The target is a YbhB/YbcL family Raf kinase inhibitor-like protein from Hyphomicrobiales.

Target sequence: MTFSLKSSAFGDGGRIPAKYTPDEDDLSPPLEWSDPPVGTKSFALVVEDPDAPSGTFHHWGLYNIMGERTLLPEGIGHGAKTNAKTNAKTSAKTKTERLGKGINDFGEPRYHGPAPPKGHGTHHYHFKLAALDVESLSRAPEMSVADIWKSAEKHMLGQAELIGIYSR

Starting minibinder sequence: MKTIEEIEKDIREYLEEIIYYERKIEEYLEKIKRYIEEGLSELNLIRILRSLKVIKAYVALYEFSVKMLEETVKELIKKLQ

The two are predicted to dock like this:
């Protein structure tokens, strides 16, 4: 079996529902994965749009996702319109899971959904999940999403990808 | 293909996009102003550069939507002739 990333909200290459965009609630979509490489101790996730007019645009970045996780629930990204209650249902007594949050290209430490300009055509949103051989990546104040991915590449055991599309 | 009503709707939507991008540019200019007022520490200089990246992205989107609004207005003029 291959390391794979899925969403219950859209299929690979499928349209991202408006619920996960600024056109509605701007919640982060639910994500789930299976079959990470043996030895995986943590994950990093980035979401990017290579089709943006200004070049690749980074929508979300998380790091220090515990290796025991197989999913991220809807809304964990604390979107601009998010209901914090939905995101915080687990006052998880995690064994020290402290999700690292990247600064997206909108300047905020959270998920920002697809917002392609009207008439620019279909944009492809790449959800990229890296399985890492370390429990944690070094933190720095206000790490960019690109910095998260660069740091993750140094420790990567494998990568999974899910592509969603959106147009206005 | 498109009806007059659909073209009119497109015009309003492009204008709304342009207005939204202009507001976002202003928002990030205000952030830069505040970082300067706080003092030009290394962290605040990085924040200024990040804000400029956002502004540049919204300027590109603004320019695109202005172009699309212009084209859509021309399309409507043709349909009214």
């Amino acid at each position: 079996m291959t390391f794979s990333l899925k969403s219950s909200a859209f299929g690979d290459g499928g349209r991202i529902p408006a619920k996960y965009t600024p056109d509605e609630d701007d919640l982060s979509p639910p994500l789930e994965w299976s079959d990470p490489p043996v030895g995986t101790k943590s994950f990093a996730l980035v979401v990017e749009d290579p089709d943006a007019p200004s070049g690749t645009f980074h929508h979300w970045g998380l790091y220090n996702i515990m290796g025991e996780r197989t999913l991220l629930p809807e809304g964990i990204g604390h979107g601009a319109k998010t209901n914090a209650k939905t995101n915080a249902k687990t006052s998880a007594k995690t064994k020290t899971e402290r999700l690292g949050k990247g600064i997206n290209d909108f300047g905020e430490p959270r998920y920002h959904g697809p917002a392609p300009p009207k008439g620019h055509g279909t944009h492809h949103y790449h959800f990229k999940l890296a399985a890492l051989d370390v429990e944690s990546l070094s933190r720095a104040p206000e790490m960019s999403v690109a910095d998260i991915w660069k740091s993750a590449e140094k420790h990567m055991l494998g990568q999974a990808e899910l592509i969603g599309i959106y147009s206005r | 293909m498109k009806t007059i009503e659909e073209i009119e709707k497109d015009i309003r939507e492009y204008l709304e996009e342009i207005i939204y991008y202009e507001r976002k540019i202003e928002e990030y200019l205000e952030k830069i102003k505040r970082y300067i007022e706080e003092g030009l520490s290394e962290l605040n200089l990085i924040r200024i550069l990040r804000s400029l990246k956002v502004i540049k992205a919204y300027v590109a989107l603004y320019e695109f939507s202005v172009k699309m609004l212009e084209e859509t207005v021309k399309e409507l003029i043709k349909k009214l002739q």

All structures described here, and all judgments of whether a mutation strengthens, weakens or preserves binding, are computed rather than measured.

The effect of mutating binder Glu17 to Met and Ser65 to Glu on predicted binding is detrimental. In the starting design, Glu17 on helix 1 lies against target Lys118 and hydrogen bonds to its backbone, while Ser65 on helix 2 has no stable contact. The variant cannot be placed reliably on the target. A methionine side chain cannot replace that hydrogen bond, which may account for the loss, although the two mutations are not separated.

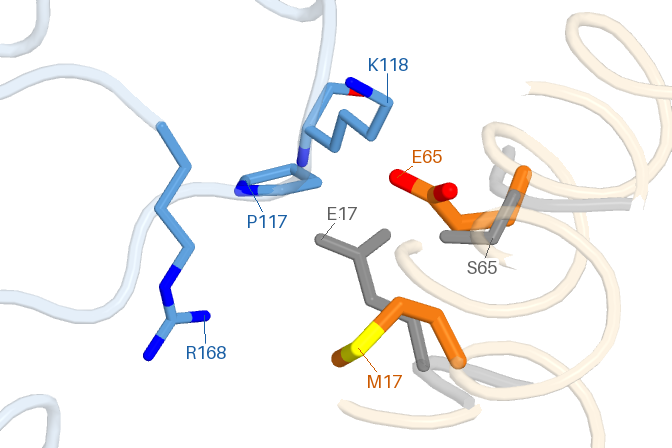
Binder Glu17 to Met and Ser65 to Glu, with old side chains in gray, new ones in orange, and target Pro117, Lys118 and Arg168 in blue. Throughout, dashed lines are the polar contacts of just the one model drawn; a bond that most other predictions lack is treated as absent in the text.

The variant with binder Glu13 to Leu shows a loss of predicted affinity. Glu13, on helix 1, both touches target Lys118 and forms a salt bridge with it. Leucine keeps the contact but cannot pair with the charge, suggesting that nonpolar contact alone is a poor substitute here.

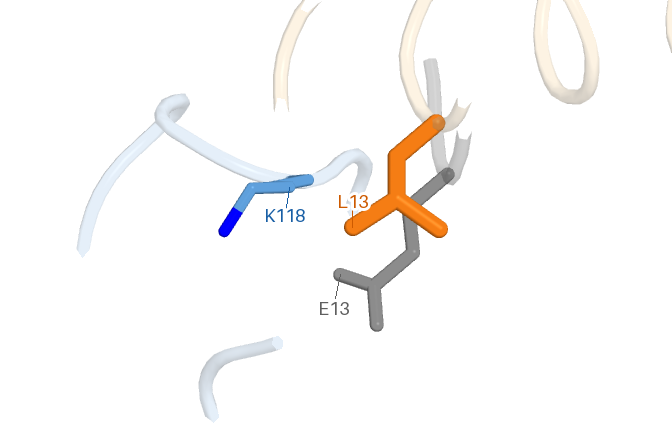
Binder Glu13 to Leu, beside target Lys118.

Mutating Tyr14 to Asn and Met68 to Phe likely makes the binder neither tighter nor looser than the best design so far. On helix 1, asparagine gives up most of the tyrosine's contact with target Lys118. On helix 2, phenylalanine rests against target Lys118 and Gly119, where methionine only grazes the lysine. Binder Glu17 also gains a salt bridge to target Arg168. The gains and losses may cancel, and neither mutation is kept.

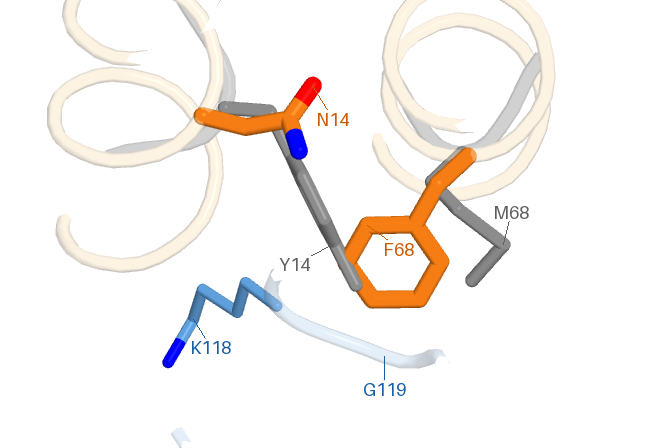
Binder Tyr14 to Asn and Met68 to Phe, with target Lys118 and Gly119.

The effect of binder Arg50 to His and Val54 to Trp on modelled binding is strongly detrimental. Both sit on helix 2, where Arg50 contacts target Ile103 and holds target Glu142 through a salt bridge and a hydrogen bond to its backbone, and Val54 meets target Phe106. No dependable complex emerges for the variant. Histidine is shorter than arginine and mostly uncharged, and tryptophan may be too bulky for the valine's place, so either could be responsible.

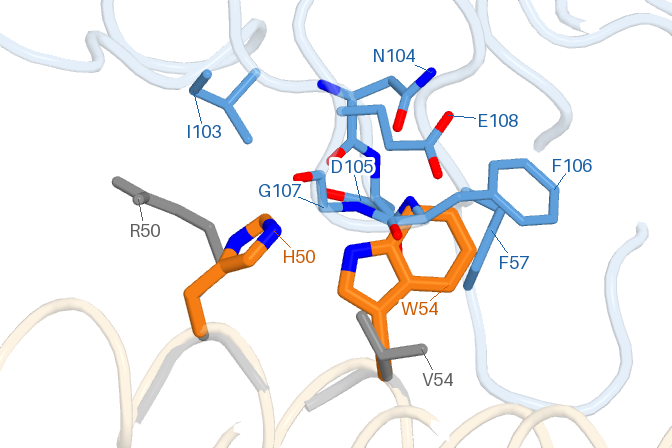
Binder Arg50 to His and Val54 to Trp, overlaid on the earlier design's pose, with target residues including Ile103, Asp105 and Phe106.

The variant with binder Asp10 to Glu loses predicted affinity. Asp10, on helix 1, forms a salt bridge with target Lys118, whereas glutamate has no lasting target contact despite carrying the same charge. A new contact between binder Leu43 and target Glu142 does not compensate. The charge pair appears to depend on side-chain length.

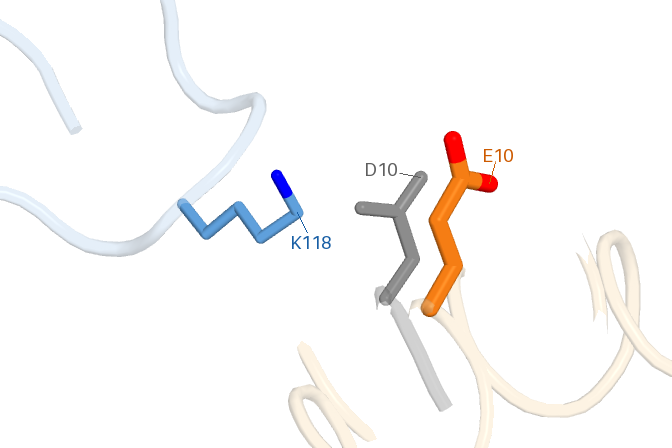
Binder Asp10 to Glu, with target Lys118.

Mutating Val54 to Ser and Phe64 to Ile is predicted to make the binder much looser than the best design so far. Before the change, binder Val54 touches target Phe106, and the Phe64 ring, further along helix 2, lies against target Pro117, Gly119 and His120. The variant's placement is uncertain. Disturbing two separate nonpolar contacts is a plausible cause, but this variant alone cannot apportion the loss.

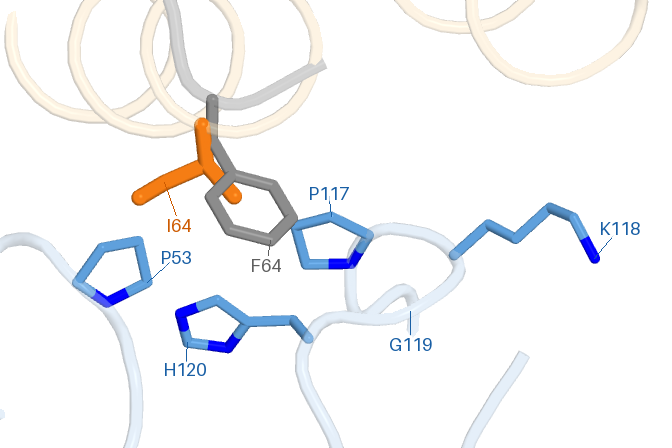
Binder Phe64 to Ile, with target Pro53 and the loop from Pro117 to His120.

The effect of binder Phe64 to Thr on computed binding is detrimental. The variant has no well-defined position on the target, so its contacts cannot be read. A small, branched, polar side chain probably cannot cover target Pro117, Gly119 and His120 as the flat ring does.

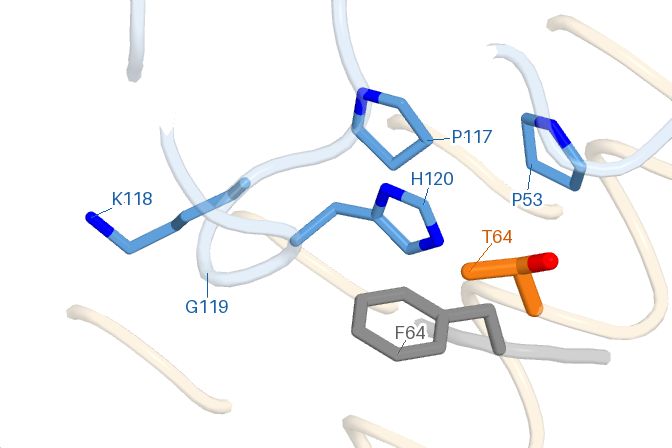
Binder Phe64 to Thr, with target Pro53 and Pro117 through His120.

The variant with binder Phe64 to Asp shows a large loss of predicted affinity, again without a reliable complex. Aspartate removes the ring and introduces a charge that is costly to withdraw from water. The nearby target Lys118 seems to offer no adequate compensation.

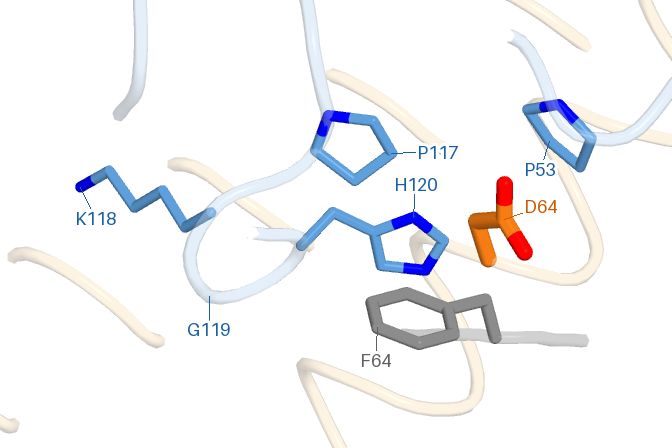
Binder Phe64 to Asp, with target Pro53, Pro117, Lys118, Gly119 and His120.

Mutating Ser41 to Asp and Phe64 to Tyr is expected to make the binder looser than the best design so far. Ser41 lies in a binder loop with no persistent target contact, and the variant cannot be positioned with confidence. Tyrosine keeps the ring, so its hydroxyl may be poorly accommodated against the target loop, though an effect of Asp41 cannot be excluded.

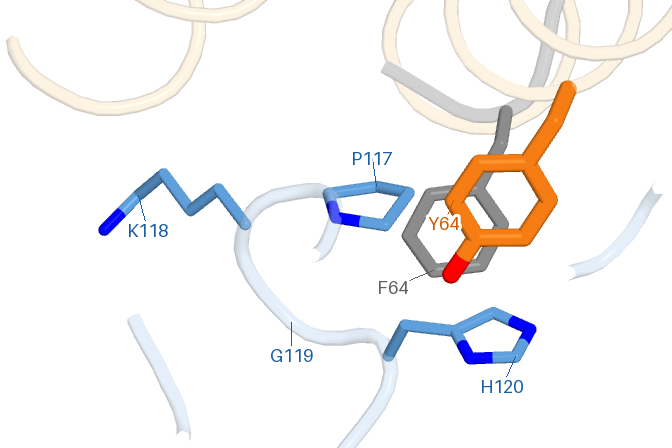
Binder Phe64 to Tyr, with target Pro117 through His120.

The effect of binder Phe64 to Ile alone on predicted binding is detrimental. Its bound arrangement is unresolved, but the result suggests that hydrophobicity is insufficient and that the ring's size and shape matter against target Pro117, Gly119 and His120. The loss is smaller than when Val54 to Ser accompanies it, implying that the serine does additional harm in that pair.

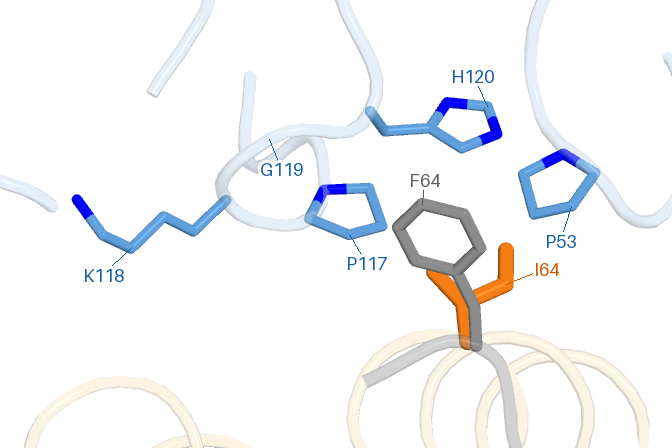
Binder Phe64 to Ile, with target Pro53 and Pro117 through His120.

The variant with binder Val54 to Ala and Ala57 to Asn gains predicted affinity. On helix 2, Ala54 gives up the valine's contact with target Phe106 and only brushes target Phe57 and Asp105, while Asn57 keeps the alanine's contact with target Phe57. Elsewhere, binder Lys53 gains a hydrogen bond to the backbone of target Thr56, and binder Leu43 and Arg50 reach target Glu142 and Gly107, respectively. Redistributing bulk along the helix may let it settle more favorably, though neither mutation can be credited alone. Both are carried forward in the new best design so far.

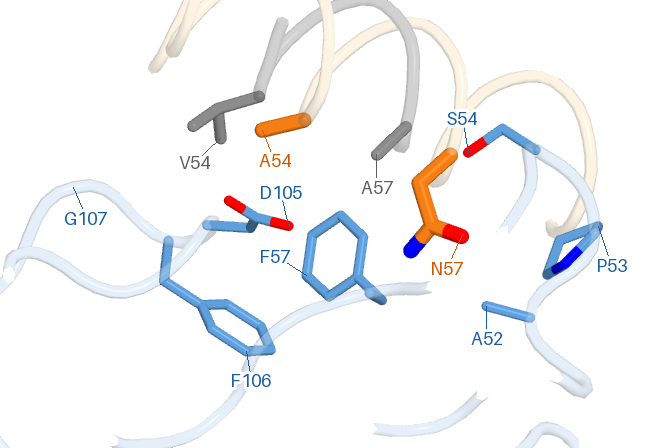
Binder Val54 to Ala and Ala57 to Asn, with target residues including Ser54, Phe57, Asp105 and Phe106.

Mutating Leu43 to Asp and Arg47 to Tyr is predicted to make the binder looser than the best design so far. Both original residues, near the start of helix 2, touch target Glu142. Asp43 loses that contact, and Tyr47 keeps it but exchanges a salt bridge for a hydrogen bond. Binder Lys53 loses its hold on target Thr56 and Phe57, and binder Arg50 leaves target Gly107, although binder Asn57 and Tyr58 gain contacts with target Ser54 and Phe106, respectively. A more negative surface probably suits the target glutamate less well.

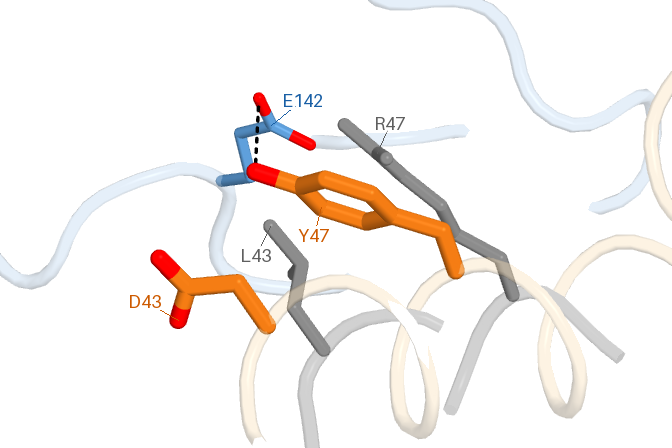
Binder Leu43 to Asp and Arg47 to Tyr, with target Glu142.

The effect of binder Asp10 to Tyr and Arg50 to Met on modelled binding is strongly detrimental. Tyr10 no longer engages target Lys118. Met50 still meets target Ile103 and reaches Ser144, but lacks the arginine's salt bridge and hydrogen bond to target Glu142. Among other shifts, binder Lys53 again releases target Thr56 and Phe57. Losing charge pairs at two separate parts of the site likely outweighs the few added contacts.

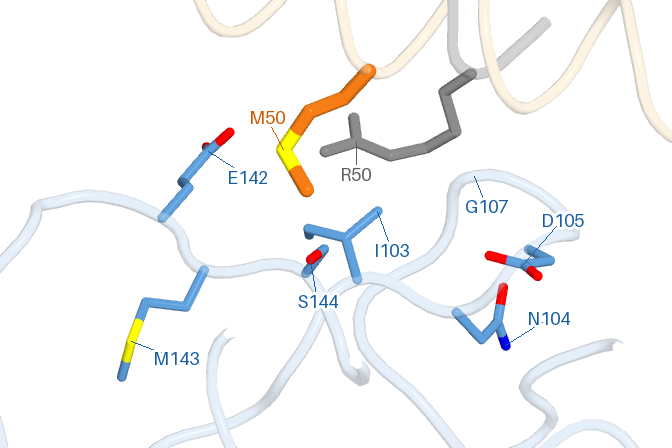
Binder Arg50 to Met, with target residues including Ile103, Glu142 and Ser144.

The variant with binder Tyr14 to Asp and Arg50 to Phe shows a large drop in predicted affinity. It removes the tyrosine that lies against target Lys118 and the arginine that pairs with target Glu142, and yields no trustworthy complex. Phenylalanine, like histidine and methionine, lacks arginine's long, positively charged side chain. This points to a need for Arg50, although each replacement comes with a second mutation.

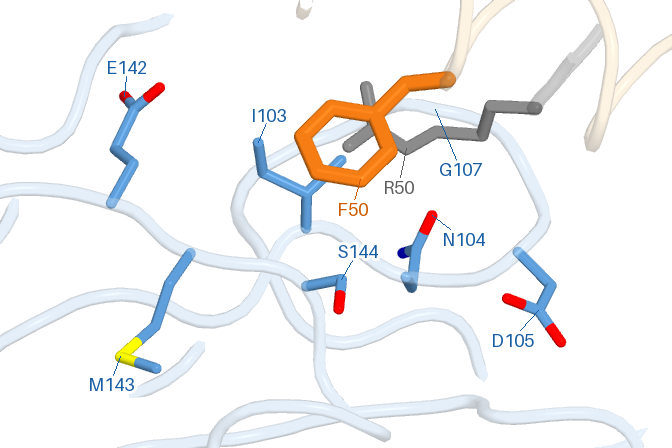
Binder Arg50 to Phe, with target residues including Ile103, Gly107 and Glu142.

Mutating Leu43 to Ile and Leu61 to Asn is predicted to make the binder tighter than the best design so far. Ile43 preserves the contact with target Glu142, while Asn61, also on helix 2, stays against target Pro117 but loses the leucine's contact with target Pro53. Binder Tyr58 now meets target Phe106, and binder Ala60 meets target Ser54. A small adjustment of the helix may help, but these two contacts also appear with Asp10 to Tyr and Arg50 to Met, so they are at most a partial explanation. Both mutations are carried forward.

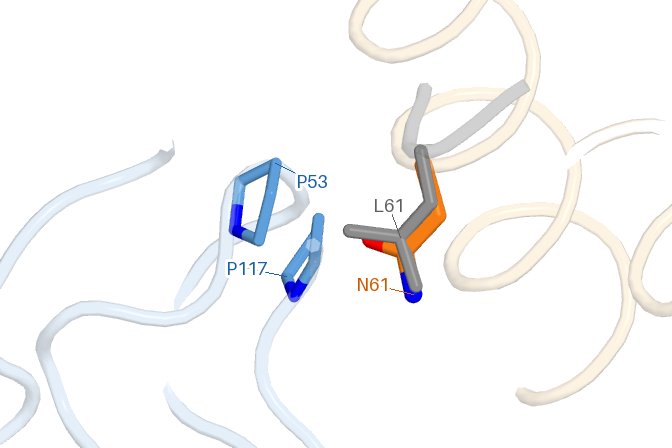
Binder Leu61 to Asn, with target Pro53 and Pro117.

The effect of binder Ile46 to Gly on predicted binding is favorable. Neither residue at this helix 2 position makes a stable target contact. Binder Ile43 loses its contact with target Glu142, and binder Arg50 loses target Gly107 and the hydrogen bond to the Glu142 backbone while keeping its salt bridge. The contacts do not explain the gain, and glycine ordinarily destabilizes a helix. The mutation joins the best design so far.

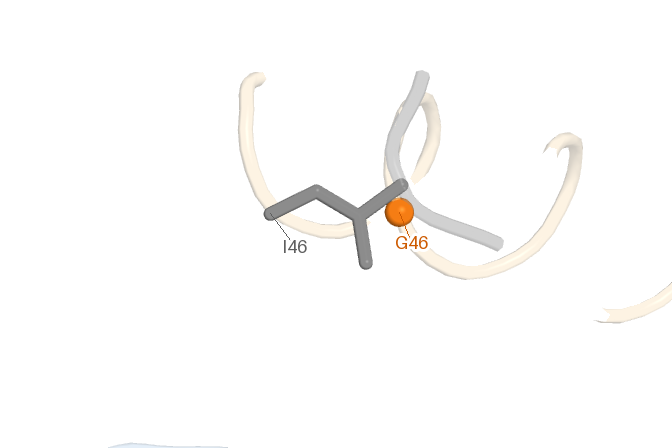
Binder Ile46 to Gly, with no target residue near enough to be drawn.

The variant with binder Glu17 to Asn and Tyr21 to Lys shows a large loss of predicted affinity. Glu17 lies against target Pro117 and Lys118 and hydrogen bonds to the lysine's backbone, whereas the shorter asparagine scarcely reaches Lys118. One turn along helix 1, Lys21 loses the tyrosine's faint contact with target Pro117. Binder Phe64 also leaves that proline, although binder Asn61 gains target Pro53. The missing hydrogen bond and a more positive surface near the target lysine may both contribute. Neither mutation is kept.

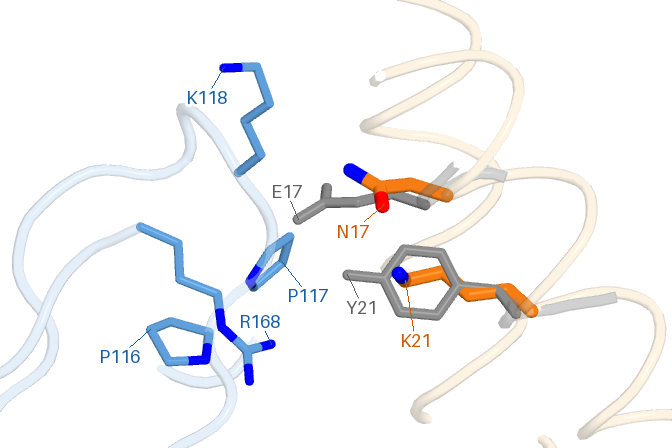
Binder Glu17 to Asn and Tyr21 to Lys, with target Pro116, Pro117, Lys118 and Arg168.

The best design overall carries Leu43 to Ile, Ile46 to Gly, Val54 to Ala, Ala57 to Asn and Leu61 to Asn, all on helix 2. Its predicted binding is far better than that of the starting design, and its interface is modelled with confidence.

Final minibinder sequence: MKTIEEIEKDIREYLEEIIYYERKIEEYLEKIKRYIEEGLSEINLGRILRSLKAIKNYVANYEFSVKMLEETVKELIKKLQ

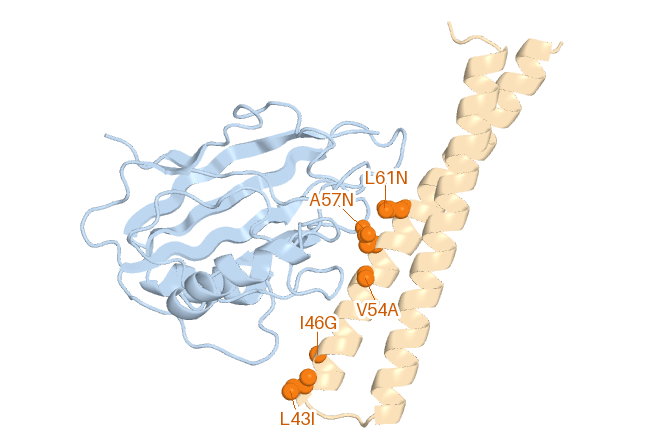
The whole final complex, with the target in pale blue, the binder in pale orange, and side chains that differ from the start as orange spheres.

For this target, the predictions favor a binder that grips the loop from Pro117 to His120 with both helices. On binder helix 1, Asp10 and Glu13 form salt bridges with target Lys118, and Glu17 hydrogen bonds to its backbone. Both charge and length appear to matter in this cluster, while binder Tyr14 can give way to asparagine, at least alongside Met68 to Phe. On helix 2, position 64 favors phenylalanine over aliphatic, small polar or acidic side chains, and possibly over tyrosine.

Across the rest of the site, the predictions favor long, positive side chains facing the target's acids: binder Arg47 and Arg50 at target Glu142, and binder Lys53 at target Asp105. Binder Tyr28 and Tyr58 contact target Phe106, though these two and Lys53 are not tested by mutation. The gains come from neighboring binder positions, with Ala54 paired with Asn57, Ile43 paired with Asn61, and the unexplained Gly46. The changes to avoid are removing the charge pairs or the Phe64 ring, placing serine or perhaps tryptophan at binder position 54, and probably adding negative charge near target Glu142.